Side-chain replacements in a minibinder against a bacterial transcriptional repressor

An arginine projects from a helix of the target, a bacterial transcriptional repressor, beside a tyrosine and a short polar stretch. A 69-residue minibinder is modelled against this site. Every structure and outcome here reflects a computer prediction of the interface, not a laboratory measurement.

Target: MNKVDADQVVASQLRAVSQRYTNNRRRLVSILLSSSKPLTINQILEVDQGLAQSSVYRNLVVLEEAGSVVRIITNDDHARYELAENILEHHHHIICSPCGEIIDFHLADHVESTLEVSLQEIADQLGFTLDNHRLDLIGTCSSCNSS

Starting binder: SEEEAEEAEEIARDAAFVRRLMDEHGPESPYSREELEMLFHMAERAVARGDRPMAQRILDILLNALIQQ

Computed backbone of the complex, before any changes:
């Protein structure tokens, strides 16, 4: 999703919870939209050193409440943040179990479609209404392999 | 200007957010409750005199004391 479309979705979600799409919130969304991975607050501050930590923390809480941002906790106990799937598109995570690094990836569209059909058949057999699915790859990143 | 008004609103909201965290957490930080209140008062005074950089710096100190110990 491009920046204009993402901003429109976020503005609508914030409006639904009586919040404004302030400049600081636009800066946060831009950082998260441009990232190939979920980011910690320290990583966000490294990208935009003009943001204050208390401002980032507060605005992420608001964005999460609005449904624009999701928070992810990993083994290193540092929260990471990414835009919700209604903005970033459906994707999956590969996670380094030793260090907690997370990287986003997409399956090819036809592979994802075949997976969804198969998962829907399983949900039907088990009597579930399927809302969504998550697929995490667990492994060891190149940095952890080299040590 | 509109940007200055937005910035003033943002720092007031940052201060209110930090106040709520102070009220919700016990005194497990390296600062006593009295010291946290004194720092918060200093941040409020900095806001009142328009010293946004100082106010923000103090609010960040308070936040770190409250979330990281």
């Amino acid at each position: 999703m491009n920046k204009v479309d993402a901003d429109q979705v976020v503005a609508s979600q914030l409006r639904a919870v009586s919040q404004r799409y302030t400049n600081n919130r636009r800066r946060l969304v831009s950082i998260l939209l441009s990232s190939s991975k979920p980011l910690t607050i320290n990583q966000i501050l490294e990208v935009d050193q003009g943001l204050a930590q208390s401002s980032v923390y507060r605005n992420l809480v608001v964005l999460e409440e609005a449904g624009s941002v999701v928070r992810i906790i990993t083994n290193d106990d540092h929260a990471r943040y990414e835009l919700a799937e209604n903005i970033l598109e459906h994707h999956h995570h590969i996670i380094c179990s030793p260090c907690g690094e997370i990287i986003d990836f997409h399956l090819a569209d036809h592979v994802e479609s075949t997976l969804e059909v198969s998962l829907q058949e399983i949900a039907d057999q088990l009597g579930f209404t399927l809302d969504n699915h998550r697929l995490d790859l667990i492994g060891t990143c190149s940095s952890c392999n080299s040590s | 200007s509109e940007e200055e008004a937005e910035e003033a609103e943002e720092i007031a909201r940052d201060a209110a957010f930090v106040r709520r965290l102070m009220d919700e957490h016990g005194p497990e930080s390296p600062y006593s409750r009295e010291e946290l209140e004194m720092l918060f008062h200093m941040a409020e005074r900095a806001v009142a005199r328009g010293d946004r950089p100082m106010a923000q710096r103090i609010l960040d100190i308070l936040l770190n004391a409250l979330i990281q110990q």

Each trial alters the template, the best binder so far. Residues marked "target" belong to the repressor, and all others to the binder.

Trial 1. Gln69Val replaces the C-terminal residue, which has no persistent target contact. The variant is predicted to bind more tightly than the template. Val69 rests against target Ile41 and Gln53, and its backbone hydrogen-bonds to target His78. A small hydrophobic group probably anchors the tail, and the replacement is carried forward.

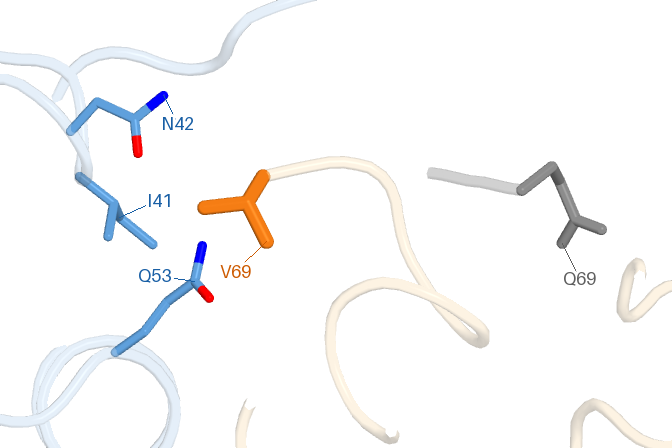
Gln69Val near target Ile41, Asn42 and Gln53, with the old binder overlaid on the new pose (old side chain gray, new orange, target residues blue). Only one of the repeated predictions is pictured each time, with dashes for its possible hydrogen bonds; the description keeps to bonds found in a majority of the models.

Trial 2. Glu6His, Asp14His and Asp60Val are combined. Glu6 hydrogen-bonds to the backbone of target Asn23, Asp14 forms a salt bridge with target Arg58, and Asp60 hydrogen-bonds to target Gln53 and Ser54. The set is predicted to reduce affinity greatly. No reliable binding mode emerges, plausibly because these carboxylates are lost, though their effects cannot be separated.

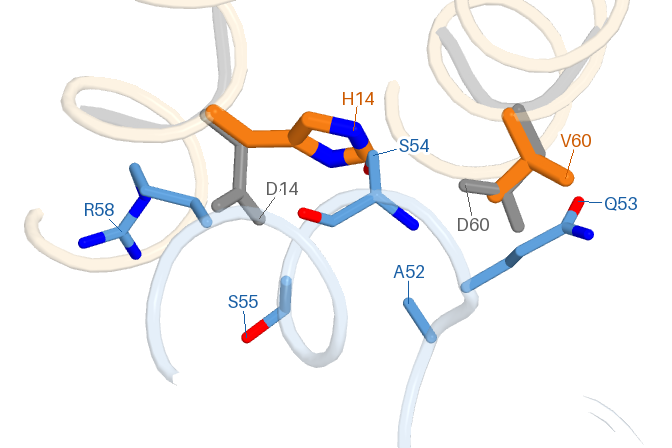
Asp60Val and Asp14His overlaid on the template's pose, near target Gln53, Ser54 and Arg58.

Trial 3. Asp60Glu lengthens a helix 3 side chain that hydrogen-bonds to the backbone of target Gln53 and Ser54 and to the Ser54 hydroxyl. Against the template, the variant is expected to bind more weakly. Glu60 still touches target Gln53 but makes none of those bonds, suggesting that the extra methylene misplaces the carboxylate.

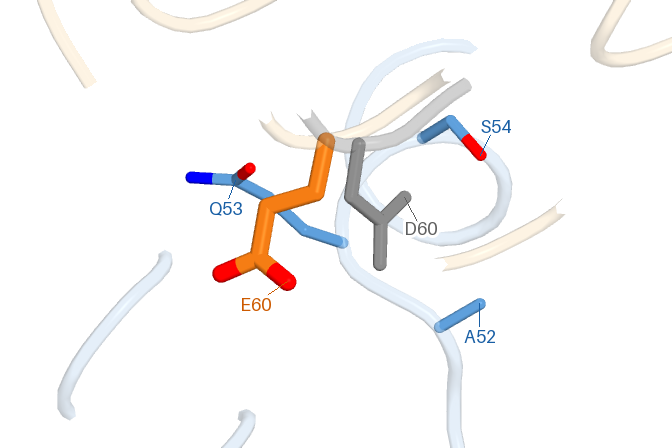
Asp60Glu beside target Ala52, Gln53 and Ser54.

Trial 4. Leu63Lys changes a helix 3 residue nestled against target Gln53, Ser54 and Tyr57. The computed verdict is much worse. The binder cannot be placed with confidence, probably because a charged, flexible chain substitutes poorly for leucine beside the aromatic ring.

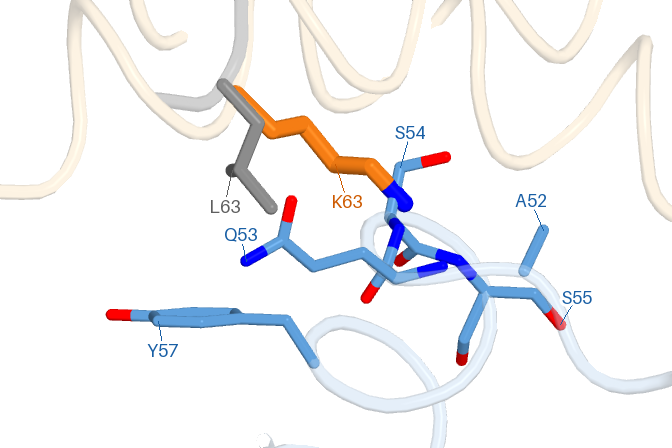
Leu63Lys overlaid on the template's pose, near target Gln53, Ser54 and Tyr57.

Trial 5. Val18Ser alters a helix 1 residue with no lasting target contact. The result is a looser predicted binder than the template. Ser18 also stays clear of the target, so contacts do not explain the loss; a hydrophobic residue here may support the binder's fold.

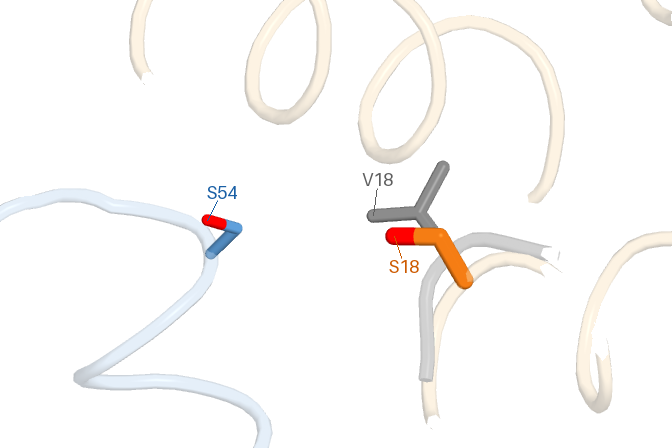
Val18Ser near target Ser54.

Trial 6. Glu10Lys, Arg13Tyr and Gln56Asn enter together. Glu10 pairs with target Arg58 and hydrogen-bonds to target Asn24 and Ser55. Arg13 lies against target Arg58, while Gln56 touches target Ala52 and hydrogen-bonds to target Ser54. This variant is predicted to bind far less tightly. Its placement is uncertain, and although charge reversal beside the target arginine is a plausible cause, no replacement is isolated.

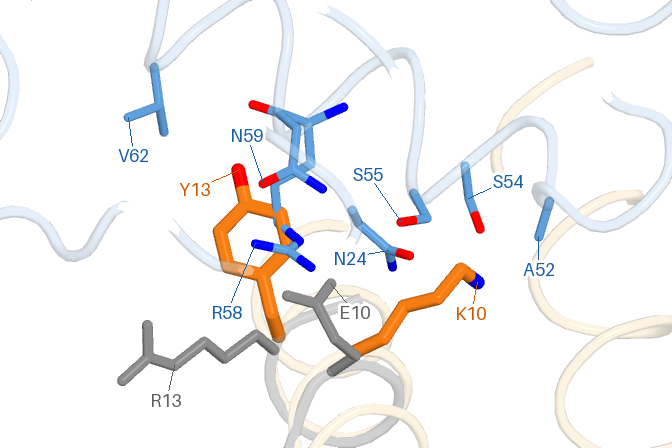
Glu10Lys and Arg13Tyr overlaid on the template's pose, near target Asn24, Ser55 and Arg58.

Trial 7. Val18Leu enlarges the valine that stands clear of the target. It is predicted to leave affinity about unchanged. Leu18 grazes target Ser54 and Phe17 reaches target Val61, while Glu10 loses some contact with target Asn24 and Arg58. The result fits a preference for hydrophobic residues at position 18, and the template keeps valine.

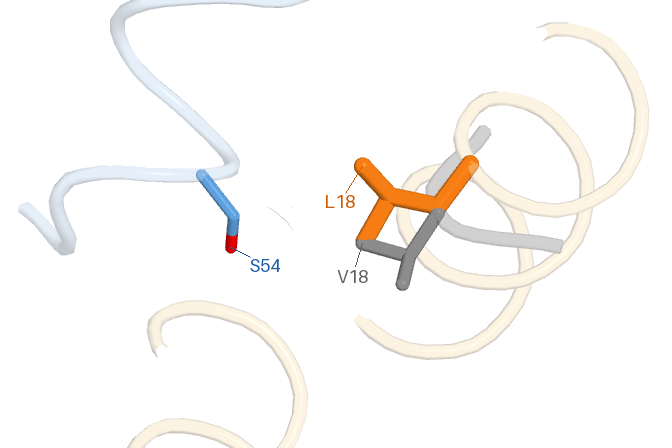
Val18Leu near target Ser54.

Trial 8. Glu9Ile replaces the helix 1 residue that forms a salt bridge with target Arg20. Relative to the template, modelled binding is far weaker. Ile9 finds no stable partner, which suggests that this ion pair is a major anchor.

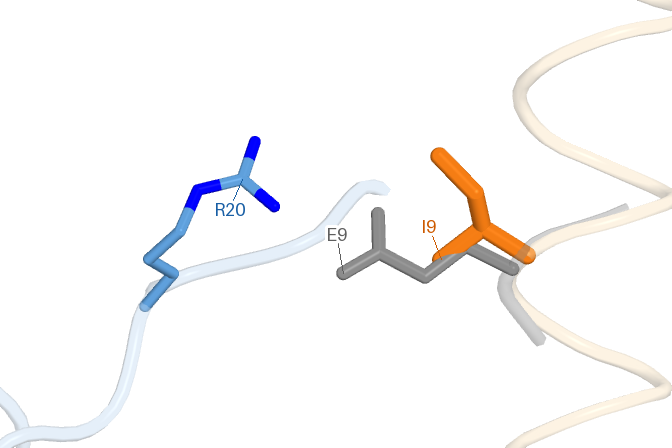
Glu9Ile opposite target Arg20.

Trial 9. Asp60Asn puts an amide in place of the carboxylate bonded to target Gln53 and Ser54. The prediction is much worse. No dependable complex is obtained despite the similar shape. The site probably favors a charged hydrogen-bond acceptor, whereas asparagine is neutral and trades one oxygen for a donor.

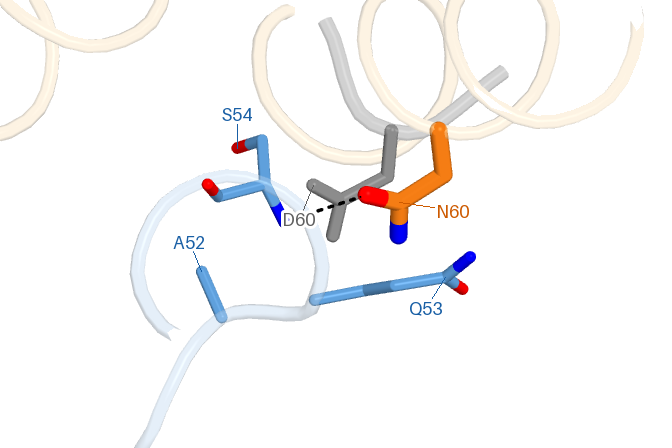
Asp60Asn beside target Ala52, Gln53 and Ser54.

Trial 10. Glu9Gln, Asp14Glu and Gln56Gly alter the partners of target Arg20, Arg58 and Ser54, respectively. The resulting binder is expected to be far looser than the template. Its position on the target is unresolved. Neutralizing Glu9 could contribute, as could a flexible glycine within helix 3.

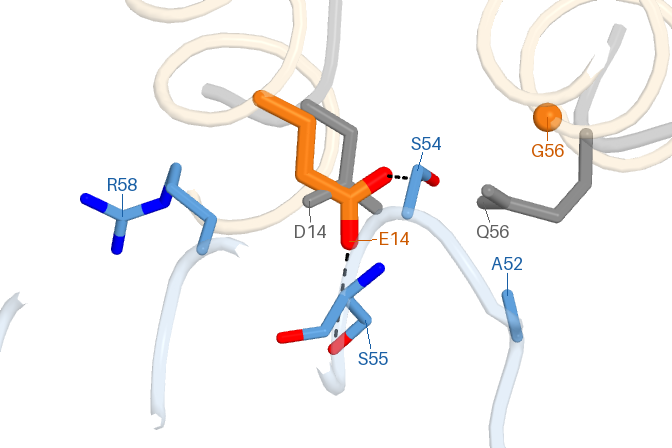
Asp14Glu and Gln56Gly near target Ala52, Ser54, Ser55 and Arg58.

Trial 11. Asp14Glu, Val18Glu and Asp60Ser change the aspartates facing target Arg58 and Ser54, plus the valine without target contact. Together they are expected to weaken binding severely. The model offers no trustworthy arrangement. Disturbed polar contacts and a charge at hydrophobic position 18 are both possible causes.

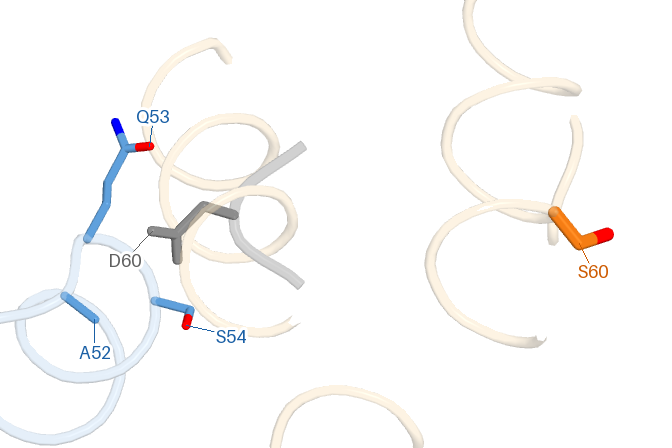
Asp60Ser overlaid on the template's pose, beside target Ala52, Gln53 and Ser54.

Trial 12. Glu9Lys, Asp14Glu and Asp60Leu replace the acids that engage target Arg20, Arg58 and Ser54, respectively. The combination is predicted to lower affinity sharply. Docking is again uncertain. Lysine would be expected to repel target Arg20, and leucine's side chain cannot hydrogen-bond, but the share of each replacement is unknown.

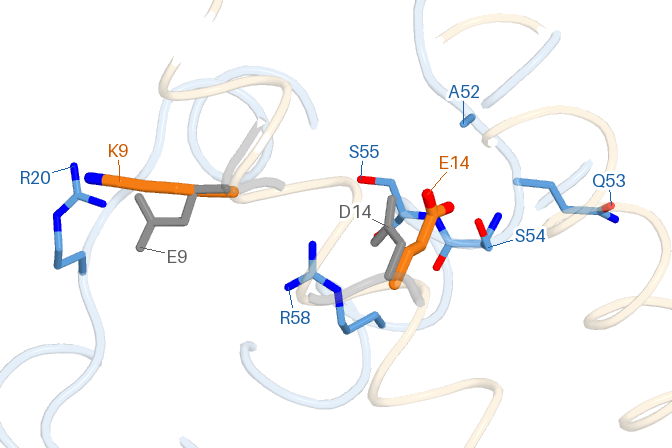
Asp14Glu and Glu9Lys overlaid on the template's pose, near target Arg20, Ser55 and Arg58.

Trial 13. Phe17Ala, Gln68His and Val69Leu are tested together. Phe17 lies against target Tyr57 and Arg58, Gln68 hydrogen-bonds to the backbone of target Asp77, and Val69 contacts target Ile41, Gln53 and His78. The variant's predicted binding is weaker than the template's. Ala17 no longer reaches target Tyr57, and His68 touches target Asp77 and His78 without that hydrogen bond. The Leu69 backbone now bonds to target Ile41 and Asn42 instead of His78. Lost aromatic contact may outweigh the new interactions, but that is not tested separately.

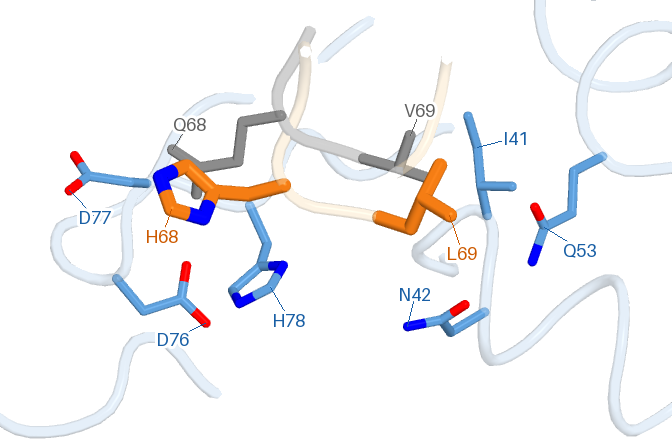
Val69Leu and Gln68His near target Ile41, Asn42, Gln53, Asp77 and His78.

Trial 14. Arg13Ala shortens a helix 1 residue that leans against target Arg58 and, in the starting design, sits near target Arg20. The computed verdict is better. Ala13 retains contact with target Arg58, Glu6 gains a salt bridge with target Arg20, and both Glu6 and Glu10 meet target Thr22. Removing a positive charge near these arginines probably relieves repulsion. Ala13 joins the template.

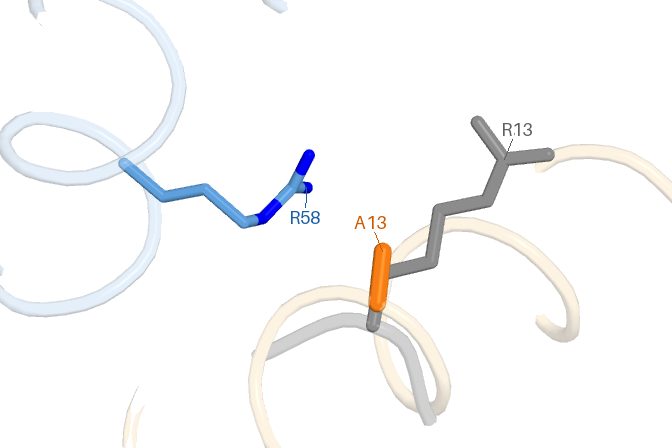
Arg13Ala beside target Arg58.

Trial 15. Asp60Ser, now alone, replaces the aspartate bonded to target Gln53 and Ser54. It yields a looser predicted binder than the template. Ser60 touches target Gln53 without the hydrogen bonds, and Gln56 loses its own bond to target Ser54. A short, neutral hydroxyl apparently cannot stand in for the carboxylate.

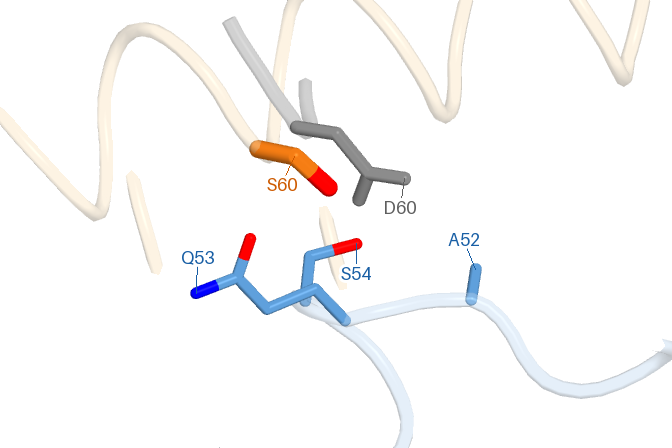
Asp60Ser beside target Ala52, Gln53 and Ser54.

Trial 16. Asp60Pro replaces the same partner of target Gln53 and Ser54. This variant is expected to bind far less tightly than the template. No credible binding geometry is found. Proline lacks the carboxylate and probably also distorts helix 3.

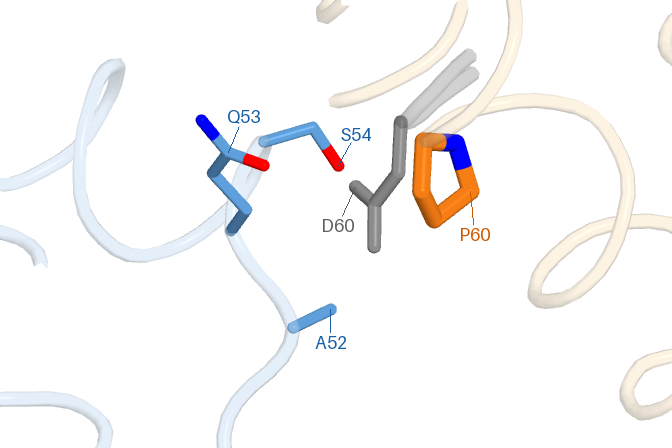
Asp60Pro beside target Ala52, Gln53 and Ser54.

Trial 17. Arg52Thr, Gln56Asn and Ile67Val are combined. Arg52 has no sustained target contact, Gln56 meets target Ala52 and Ser54, and Ile67 rests against target Tyr57. The set is predicted to enhance affinity. Thr52 stays clear of the target, Asn56 touches target Ala52 but lacks the hydrogen bond to target Ser54, and Val67 keeps the tyrosine contact. These contacts do not explain the gain, and no single replacement can be credited. All three are retained.

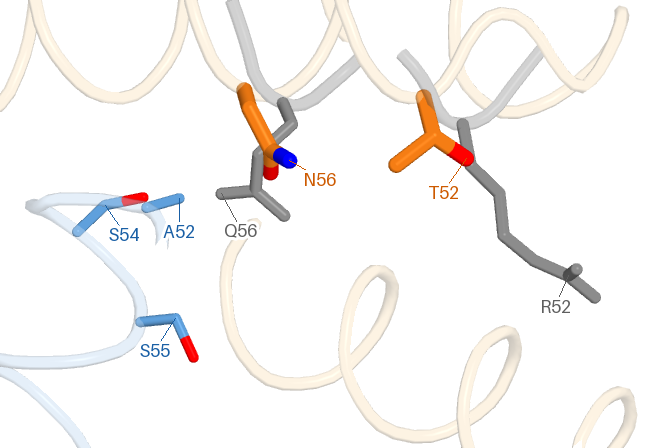
Gln56Asn and Arg52Thr near target Ala52, Ser54 and Ser55.

The best design carries Arg13Ala, Arg52Thr, Gln56Asn, Ile67Val and Gln69Val. Its interface is modelled with confidence, and its predicted binding is far better than that of the starting binder.

Final binder: SEEEAEEAEEIAADAAFVRRLMDEHGPESPYSREELEMLFHMAERAVARGDTPMANRILDILLNALVQV

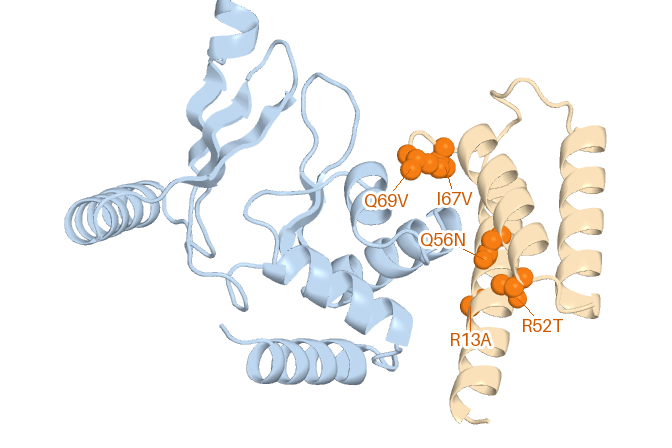
The final complex, with the target pale blue, the binder pale orange and side chains that differ from the start as orange spheres.

The predictions favor an acidic helix 1 facing target Arg20 and Arg58. Glu9 has the clearest individual support, while Glu6, Glu10 and Asp14 also form salt bridges but are changed only in combinations. Position 13, among these acids, fares better as alanine than as arginine. On helix 3, position 60 favors aspartate over every alternative tried, apparently because its charge and length suit target Gln53 and Ser54.

Hydrophobic side chains complete the modelled interface: Phe17, Leu63 and Val67 around target Tyr57, and Val69 against target Ile41. Position 18 accepts valine or leucine. The predictions argue against removing the acids, placing positive charge near the target's arginines, and introducing lysine at position 63 or serine at position 18.